Biochemist: A phenylalanine in one of the target's strands meets both leucines and serines of our starting antibody Fv. The target is a bacterial DUF4325 domain-containing protein: MKIDISKFGTTLISRPSGKEAFLAFKSNLVNIVKSETIELDFEKISVLAPAWADEFITPLVRIYGKKVLFLNTENPSVQATLNILKKSKES

The Fv starts as: VH: QVQLVQSGAEVKKPGSSVKVSCKASGYPFQLPSLHWVRQAPGQGLEWMGIISVLLGSTYYNQRFKGRVTITADESTSTAYMELSSLRSEDTAVYYCARFTIGRKPRHYWGQGTLVTVSS VL: DIVMTQTPLSLSVTPGQPASISCRSSQSVLLDGGDTYLHWYLQKPGQSPQLLIYKVSNRASGVPDRFSGSGSGTDFTLKISRVEAEDVGVYYCMQSLKFPLTFGQGTKLEIK

Here is the predicted structure of the unmutated complex.
């Protein structure tokens, strides 16, 4: 299942908006139980902040683990945020 | 200056395994995904699988029936593709590739690694 | 799996003449509410594949404007308005909407 992250906006900064995005998305997961992988597509993202990502990506990875693939992560803001989430998980 | 440099050509016997390396440079290795694609002599391109290096998440083409394993070593910025139970029809050039599809698509392919399977 | 079918499998073209390659997918490669994930590659003799066209009609950086892509649904076309000697090679369509990623069989373009 491919997810265009820009459906939640292209400037993804605040923790409350990240939480709202995850809750909206989570209701759709009940209907897509047959998907083996979750593909997160960051192609169109201009800004991704750790606070937003922690409310959306962190719980998604907790549920699906290694079934989550990160695609089109060339944007420096996306790279910095994903690296911050990885480092906080490792500690 | 993204570069994908693959290991050298190999000659293998049927039933053995091969592990092809792909050393990446010029980008943060753990963040992008890498794909593996092969091409038998005189034939078309066949997608083998993907690794999302950040979590080590993989997806394999089911046509290989679990014979393919893709891994990554972050400390050396190197991805690996291992193909087991080799058959003569596995003779091919094996490519690692980085696909980005978007506003500024960037496509980087390794130089290819010829694997010859013969008895 | 999404099957990609190219026609013709071989082209022989006089320099300066147009060429057209068709690609049909067994199912739609449109992401609902989004883009169409249909791409074209050229593999020149002895080289790795290189991107020509992405998402149906967008030329990759450095690709001459004599190359154009079009199509919708399951039917897509790559056109070369005036074939030149450096255009020889094998052309592939590819879809990236669903795993496994799949290529067409390839179309070999030669100069008469």
């Amino acid at each position: 299942m491919k997810i265009d992250i820009s459906k939640f906006g292209t400037t993804l900064i605040s923790r409350p908006s990240g939480k709202e995005a995850f809750l909206a998305f989570k209701s759709n997961l009940v209907n897509i139980v047959k998907s083996e992988t979750i593909e997160l597509d960051f192609e169109k993202i201009s800004v991704l902040a750790p606070a937003w990502a922690d409310e959306f990506i962190t719980p998604l990875v907790r549920i699906y683990g290694k079934k989550v693939l990160f695609l089109n992560t060339e944007n420096p803001s996306v790279q910095a945020t994903l690296n911050i989430l990885k480092k906080s998980k490792e500690s | 200056q993204v570069q994908l440099v693959q290991s050298g050509a190999e000659v293998k016997k049927p039933g053995s395994s091969v592990k092809v390396s792909c050393k990446a440079s010029g980008y943060p290795f753990q963040l992008p995904s890498l794909h593996w694609v092969r091409q038998a002599p005189g034939q078309g391109l066949e997608w083998m699988g993907i690794i999302s290096v950040l979590l080590g998440s993989t997806y394999y083409n089911q046509r290989f029936k679990g014979r393919v394993t893709i891994t990554a070593d972050e400390s050396t910025s190197t991805a690996y593709m291992e193909l087991s139970s080799l058959r003569s029809e596995d003779t091919a050039v094996y490519y690692c590739a980085r696909f980005t599809i978007g506003r500024k698509p960037r496509h980087y392919w390794g130089q290819g690694t010829l694997v010859t399977v013969s008895s | 799996d999404i099957v990609m079918t190219q026609t013709p499998l071989s082209l022989s073209v006089t320099p300066g003449q147009p060429a057209s390659i068709s690609c049909r997918s067994s199912q739609s490669v449109l992401l609902d509410g989004g883009d169409t994930y249909l791409h074209w590659y050229l593999q020149k003799p002895g080289q790795s594949p290189q991107l020509l066209i992405y998402k149906v009609s967008n030329r990759a950086s450095g690709v001459p404007d004599r190359f154009s892509g079009s199509g919708s649904g399951t039917d897509f076309t790559l056109k070369i308005s005036r074939v030149e000697a450096e255009d020889v090679g094998v052309y592939y369509c590819m879809q990236s909407l669903k795993f496994p990623l799949t290529f067409g069989q390839g179309t070999k373009l030669e100069i008469k």

Structural biologist: All structures and mutation effects here are computed predictions, not measurements. Numbering runs sequentially along each chain. Binder residues are marked VH or VL, and the rest are the target's.

Biochemist: VL Y37, in CDR-L1, rests against K2. How would you classify the effect of VL Y37I?

Structural biologist: Predicted binding is greatly decreased, with no reliable pose. Isoleucine probably cannot replace the ring's broad surface against lysine.

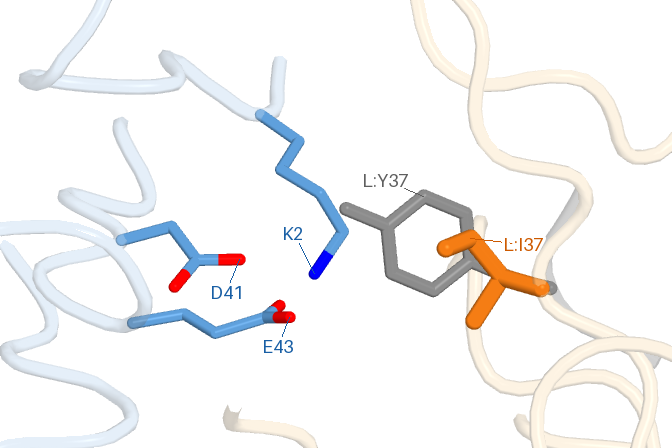
VL Y37I overlaid on the reference pose near K2, D41 and E43, with the old side chain gray, the new orange and target residues blue. Each close-up shows one of several predicted models, with close polar atoms joined by dashes; the description keeps to bonds found in a majority of the models.

Biochemist: VH I101, in CDR-H3, hydrogen-bonds through its backbone to N72. Does VH I101L tend to improve or spoil binding?

Structural biologist: It is predicted to improve it, so this variant becomes the reference, the design we build on and compare against. Leucine keeps the bond and also touches E43, perhaps because it branches farther from the backbone.

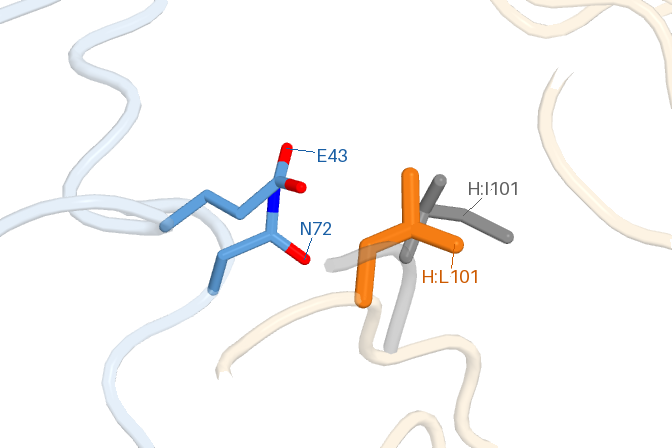
VH I101L with E43 and N72.

Biochemist: VH L55, in CDR-H2, nestles against V61 and F70. Does VH L55D bind better?

Structural biologist: No, modelled binding is far worse, and the Fv has no dependable placement. A carboxylate is probably costly to bury against those nonpolar residues.

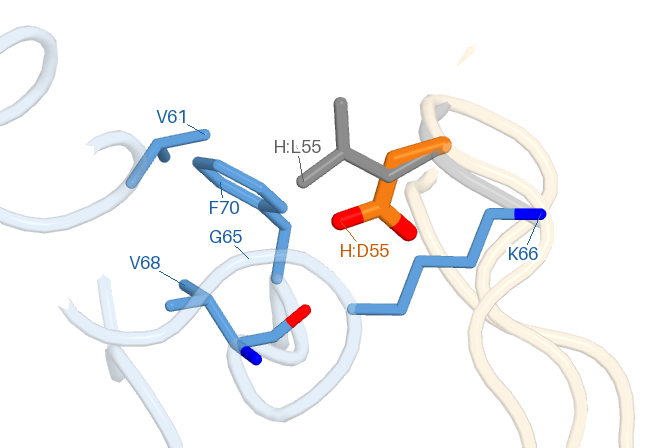
VH L55D overlaid on the reference pose near V61, V68 and F70.

Biochemist: VH F99 in CDR-H3 grazes N72, and VL K55 in CDR-L2 forms a salt bridge with E43. How do you classify VH F99L with VL K55Y?

Structural biologist: Expected binding is sharply decreased, with no convincing complex. Losing the bridge may explain it, but this pair cannot separate the mutations.

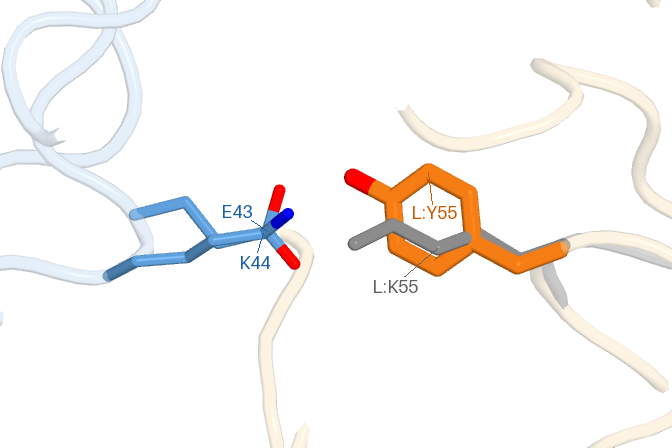
VL K55Y overlaid on the reference pose near E43 and K44.

Biochemist: VH R98, in CDR-H3, makes a salt bridge with the target's E74. Does VH R98Y help or hurt?

Structural biologist: It seems to do neither in the prediction, so arginine stays. Tyrosine lies against E74 and hydrogen-bonds to it, plausibly offsetting the lost charge pair.

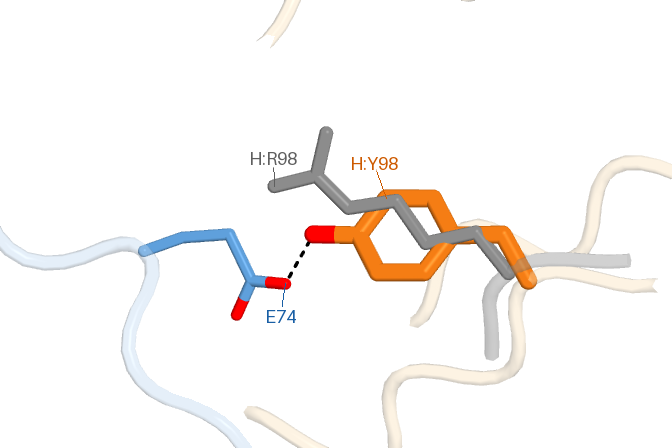
VH R98Y with the target's E74.

Biochemist: Does VL K55Y alone, replacing E43's salt-bridge partner, bind better?

Structural biologist: No, predicted binding is far worse and the pose is uncertain. This mutation suffices without VH F99L, probably because tyrosine is uncharged, bulky, or both.

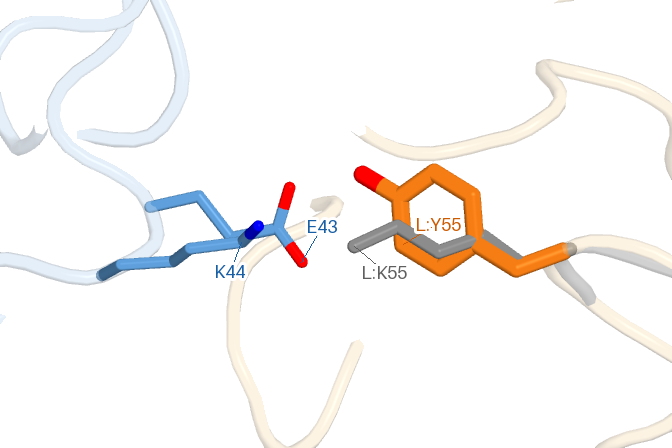
VL K55Y overlaid on the reference pose beside E43 and K44.

Biochemist: And VL K55N, putting a small amide opposite E43: increased, decreased or unchanged?

Structural biologist: Computed binding is greatly decreased, again without a trustworthy pose. Large and small neutral replacements both lose, suggesting that lysine's charge and reach matter.

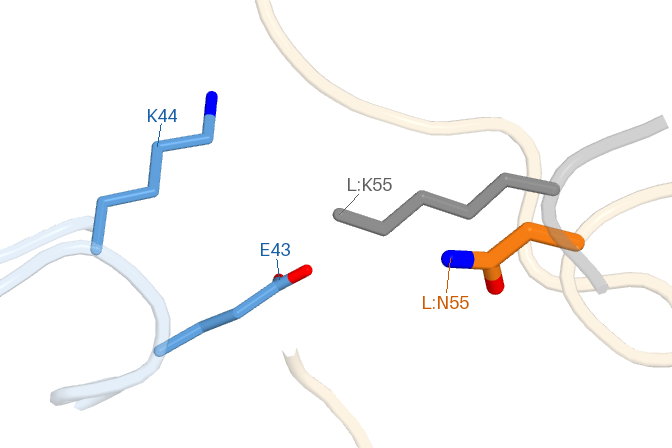
VL K55N with E43 and K44.

Biochemist: VH I50 in CDR-H2 brushes L69 and L71, while VH T100 in CDR-H3 leans on E74. Do VH I50W and VH T100R together improve or spoil binding?

Structural biologist: They are predicted to spoil it badly, leaving no clear docking. Both side chains grow, so crowding is plausible, but either could be responsible.

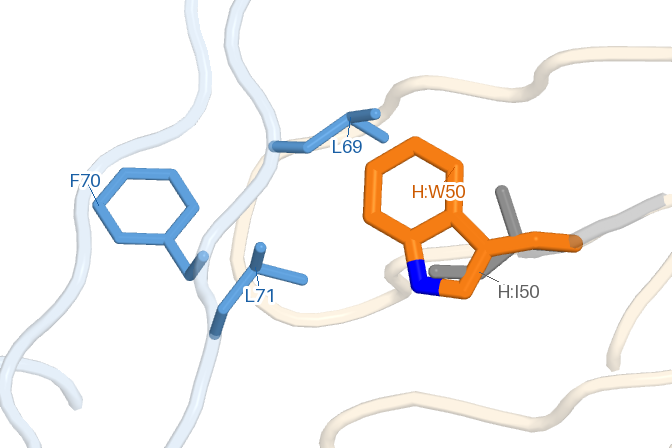
VH I50W overlaid on the reference pose near L69, F70 and L71.

Biochemist: VH G102, in CDR-H3, only skims E43. Does VH G102Y bind better?

Structural biologist: Yes, predicted binding rises greatly, making this the reference. Tyrosine lies against E74 and N75 and hydrogen-bonds to N75, probably covering loop surface that glycine cannot reach. Elsewhere, VH I50 settles against L69, and VH T100 trades packing for a hydrogen bond with E74.

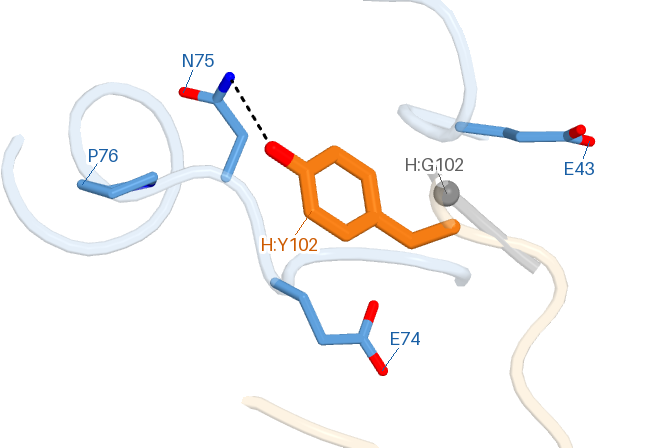
VH G102Y with E43, E74, N75 and P76.

Biochemist: In this reference, VH R98 both presses against E74 and pairs with its charge. How do you classify VH R98Y here?

Structural biologist: Modelled binding is essentially unchanged, and arginine remains. Tyrosine again supplies packing and a hydrogen bond, so E74 apparently accepts a neutral partner.

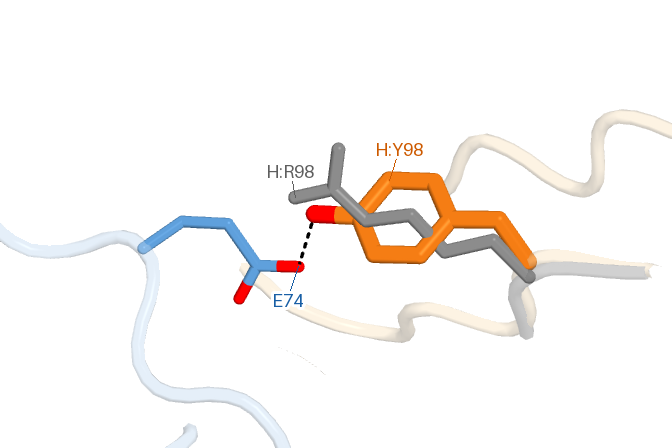
VH R98Y beside the target's E74.

Biochemist: In CDR-H1, VH L31 contacts Q79 and L82, with its backbone hydrogen-bonded to T73, which VH P32 scarcely reaches. Do VH L31F and VH P32S help or hurt?

Structural biologist: They help predicted binding, and both enter the reference. Phenylalanine keeps those contacts and adds N83, while serine stays marginal. VH P28 gains Q79, and VH L54 loses K86. Broader coverage of the helix or a more flexible loop could explain the gain; neither mutation is isolated.

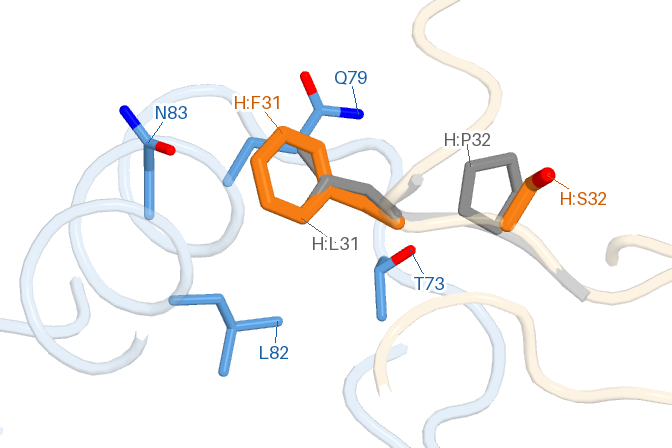
VH L31F and VH P32S with T73, Q79, L82 and N83.

Biochemist: VH L101 touches E43 and bonds through its backbone to N72. Does VH L101N bind better?

Structural biologist: No, expected binding stays about the same, so leucine is kept. Asparagine preserves both contacts. Like leucine, it lacks isoleucine's beta branch, suggesting that shape matters more than hydrophobicity here.

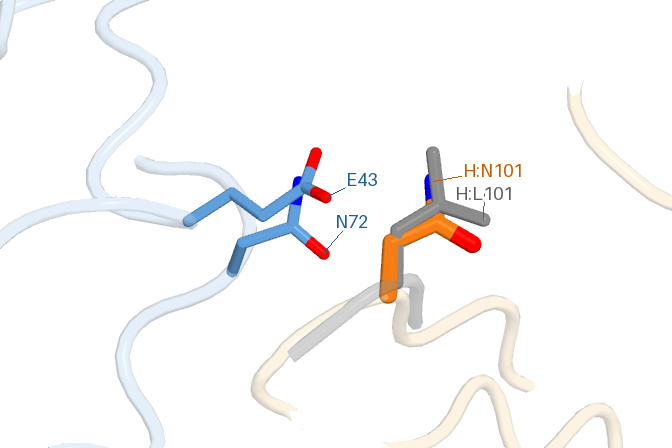
VH L101N with E43 and N72.

Biochemist: In CDR-H2, VH S52 hydrogen-bonds to the backbone of F70, and VH S57 to that of K66 and V68. Both touch L69, and VH S57 also rests on K66. How do you classify VH S52I with VH S57K?

Structural biologist: Predicted binding is steeply decreased, with no credible pose. Larger side chains without hydroxyls probably disrupt the close approach to this strand, though each mutation's share is unknown.

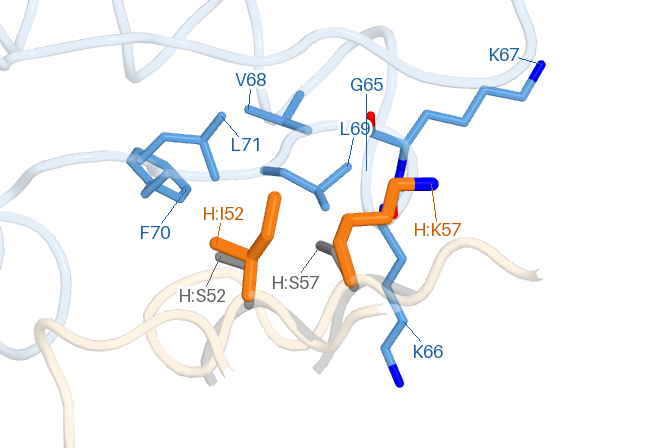
VH S52I and VH S57K overlaid on the reference pose near K66, V68, L69 and F70.

Biochemist: VL F99, in CDR-L3, sits against E39 and L69. Does VL F99L, with VH L101N at the E43 and N72 contact, improve or spoil binding?

Structural biologist: Neither, by the prediction, so the reference stands. VH N101 holds both contacts, while VL L99 keeps only E39. New hydrogen bonds elsewhere, including one from the VL S96 backbone to K2, may compensate.

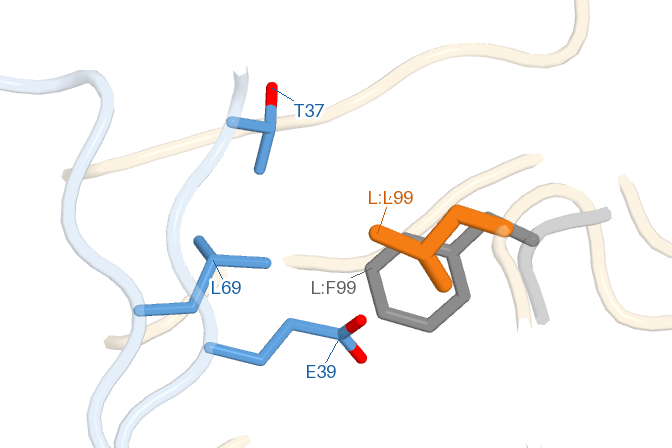
VL F99L with T37, E39 and L69.

Biochemist: VH L54, in CDR-H2, lies against F70 and L82, and VH L101 still meets E43 and N72. Does VH L54E with VH L101E bind better?

Structural biologist: No, modelled binding is worse. VH E54 leaves both nonpolar partners for K86, while VH E101 retains its contacts but puts an acid beside E43. Lost hydrophobic packing, repulsion or both could be responsible.

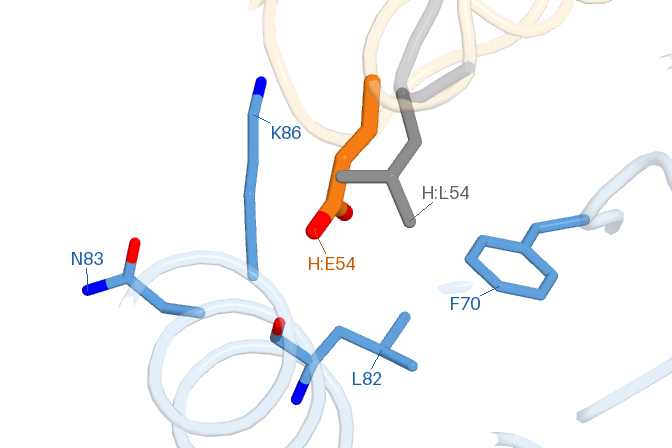
VH L54E with F70, L82, N83 and K86.

Biochemist: VH P28, in CDR-H1, touches Q79. Is binding increased, decreased or unchanged with VH P28Y?

Structural biologist: Computed binding is roughly unchanged, and proline stays. Tyrosine also meets only Q79, so its extra bulk seems to add little.

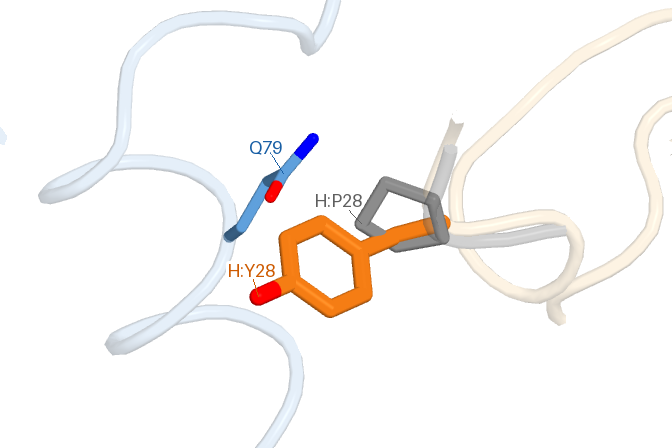
VH P28Y with Q79.

Biochemist: VH Y59, in CDR-H2, covers E36 and T37. Does VH Y59N tend to help or hurt?

Structural biologist: It is predicted to do neither, so tyrosine is retained. Asparagine loses E36 but keeps T37 and adds a hydrogen bond to it, perhaps an even trade.

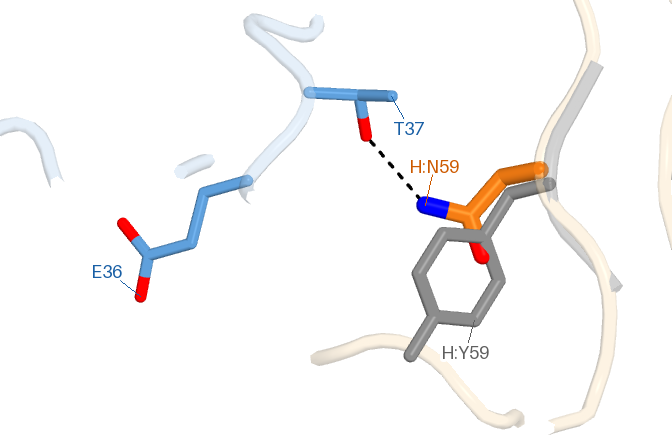
VH Y59N with E36 and T37.

Biochemist: Which variant ranks best overall?

Structural biologist: The one carrying VH L31F, P32S, I101L and G102Y, predicted to bind far better than the start: VH: QVQLVQSGAEVKKPGSSVKVSCKASGYPFQFSSLHWVRQAPGQGLEWMGIISVLLGSTYYNQRFKGRVTITADESTSTAYMELSSLRSEDTAVYYCARFTLYRKPRHYWGQGTLVTVSS VL: DIVMTQTPLSLSVTPGQPASISCRSSQSVLLDGGDTYLHWYLQKPGQSPQLLIYKVSNRASGVPDRFSGSGSGTDFTLKISRVEAEDVGVYYCMQSLKFPLTFGQGTKLEIK

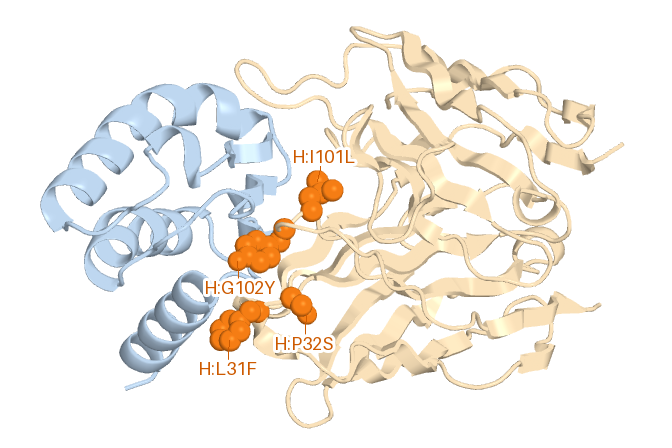
The whole final complex, with the target pale blue, the binder pale orange and side chains that differ from the start as orange spheres.

Biochemist: What does this target want from a binder?

Structural biologist: The predictions favor nonpolar side chains at VH 54 and 55 around F70, with small serines at VH 52 and 57 bonding to the target's backbone. They favor lysine at VL 55 opposite E43, tyrosine at VL 37 against K2, and tyrosine at VH 102 over E74 and N75. Leucine or asparagine suits VH 101, and phenylalanine at VH 31, paired with serine at VH 32, suits the helix around L82.

VH 28, 59 and 98 tolerate the alternatives tried. The predictions argue against neutralizing VL K55, replacing the VL Y37 ring with isoleucine, or putting an acid at VH 55. On the evidence of pairs only, they also disfavor acids at VH 54 and 101, and extra bulk at VH 50 and 100 or at VH 52 and 57.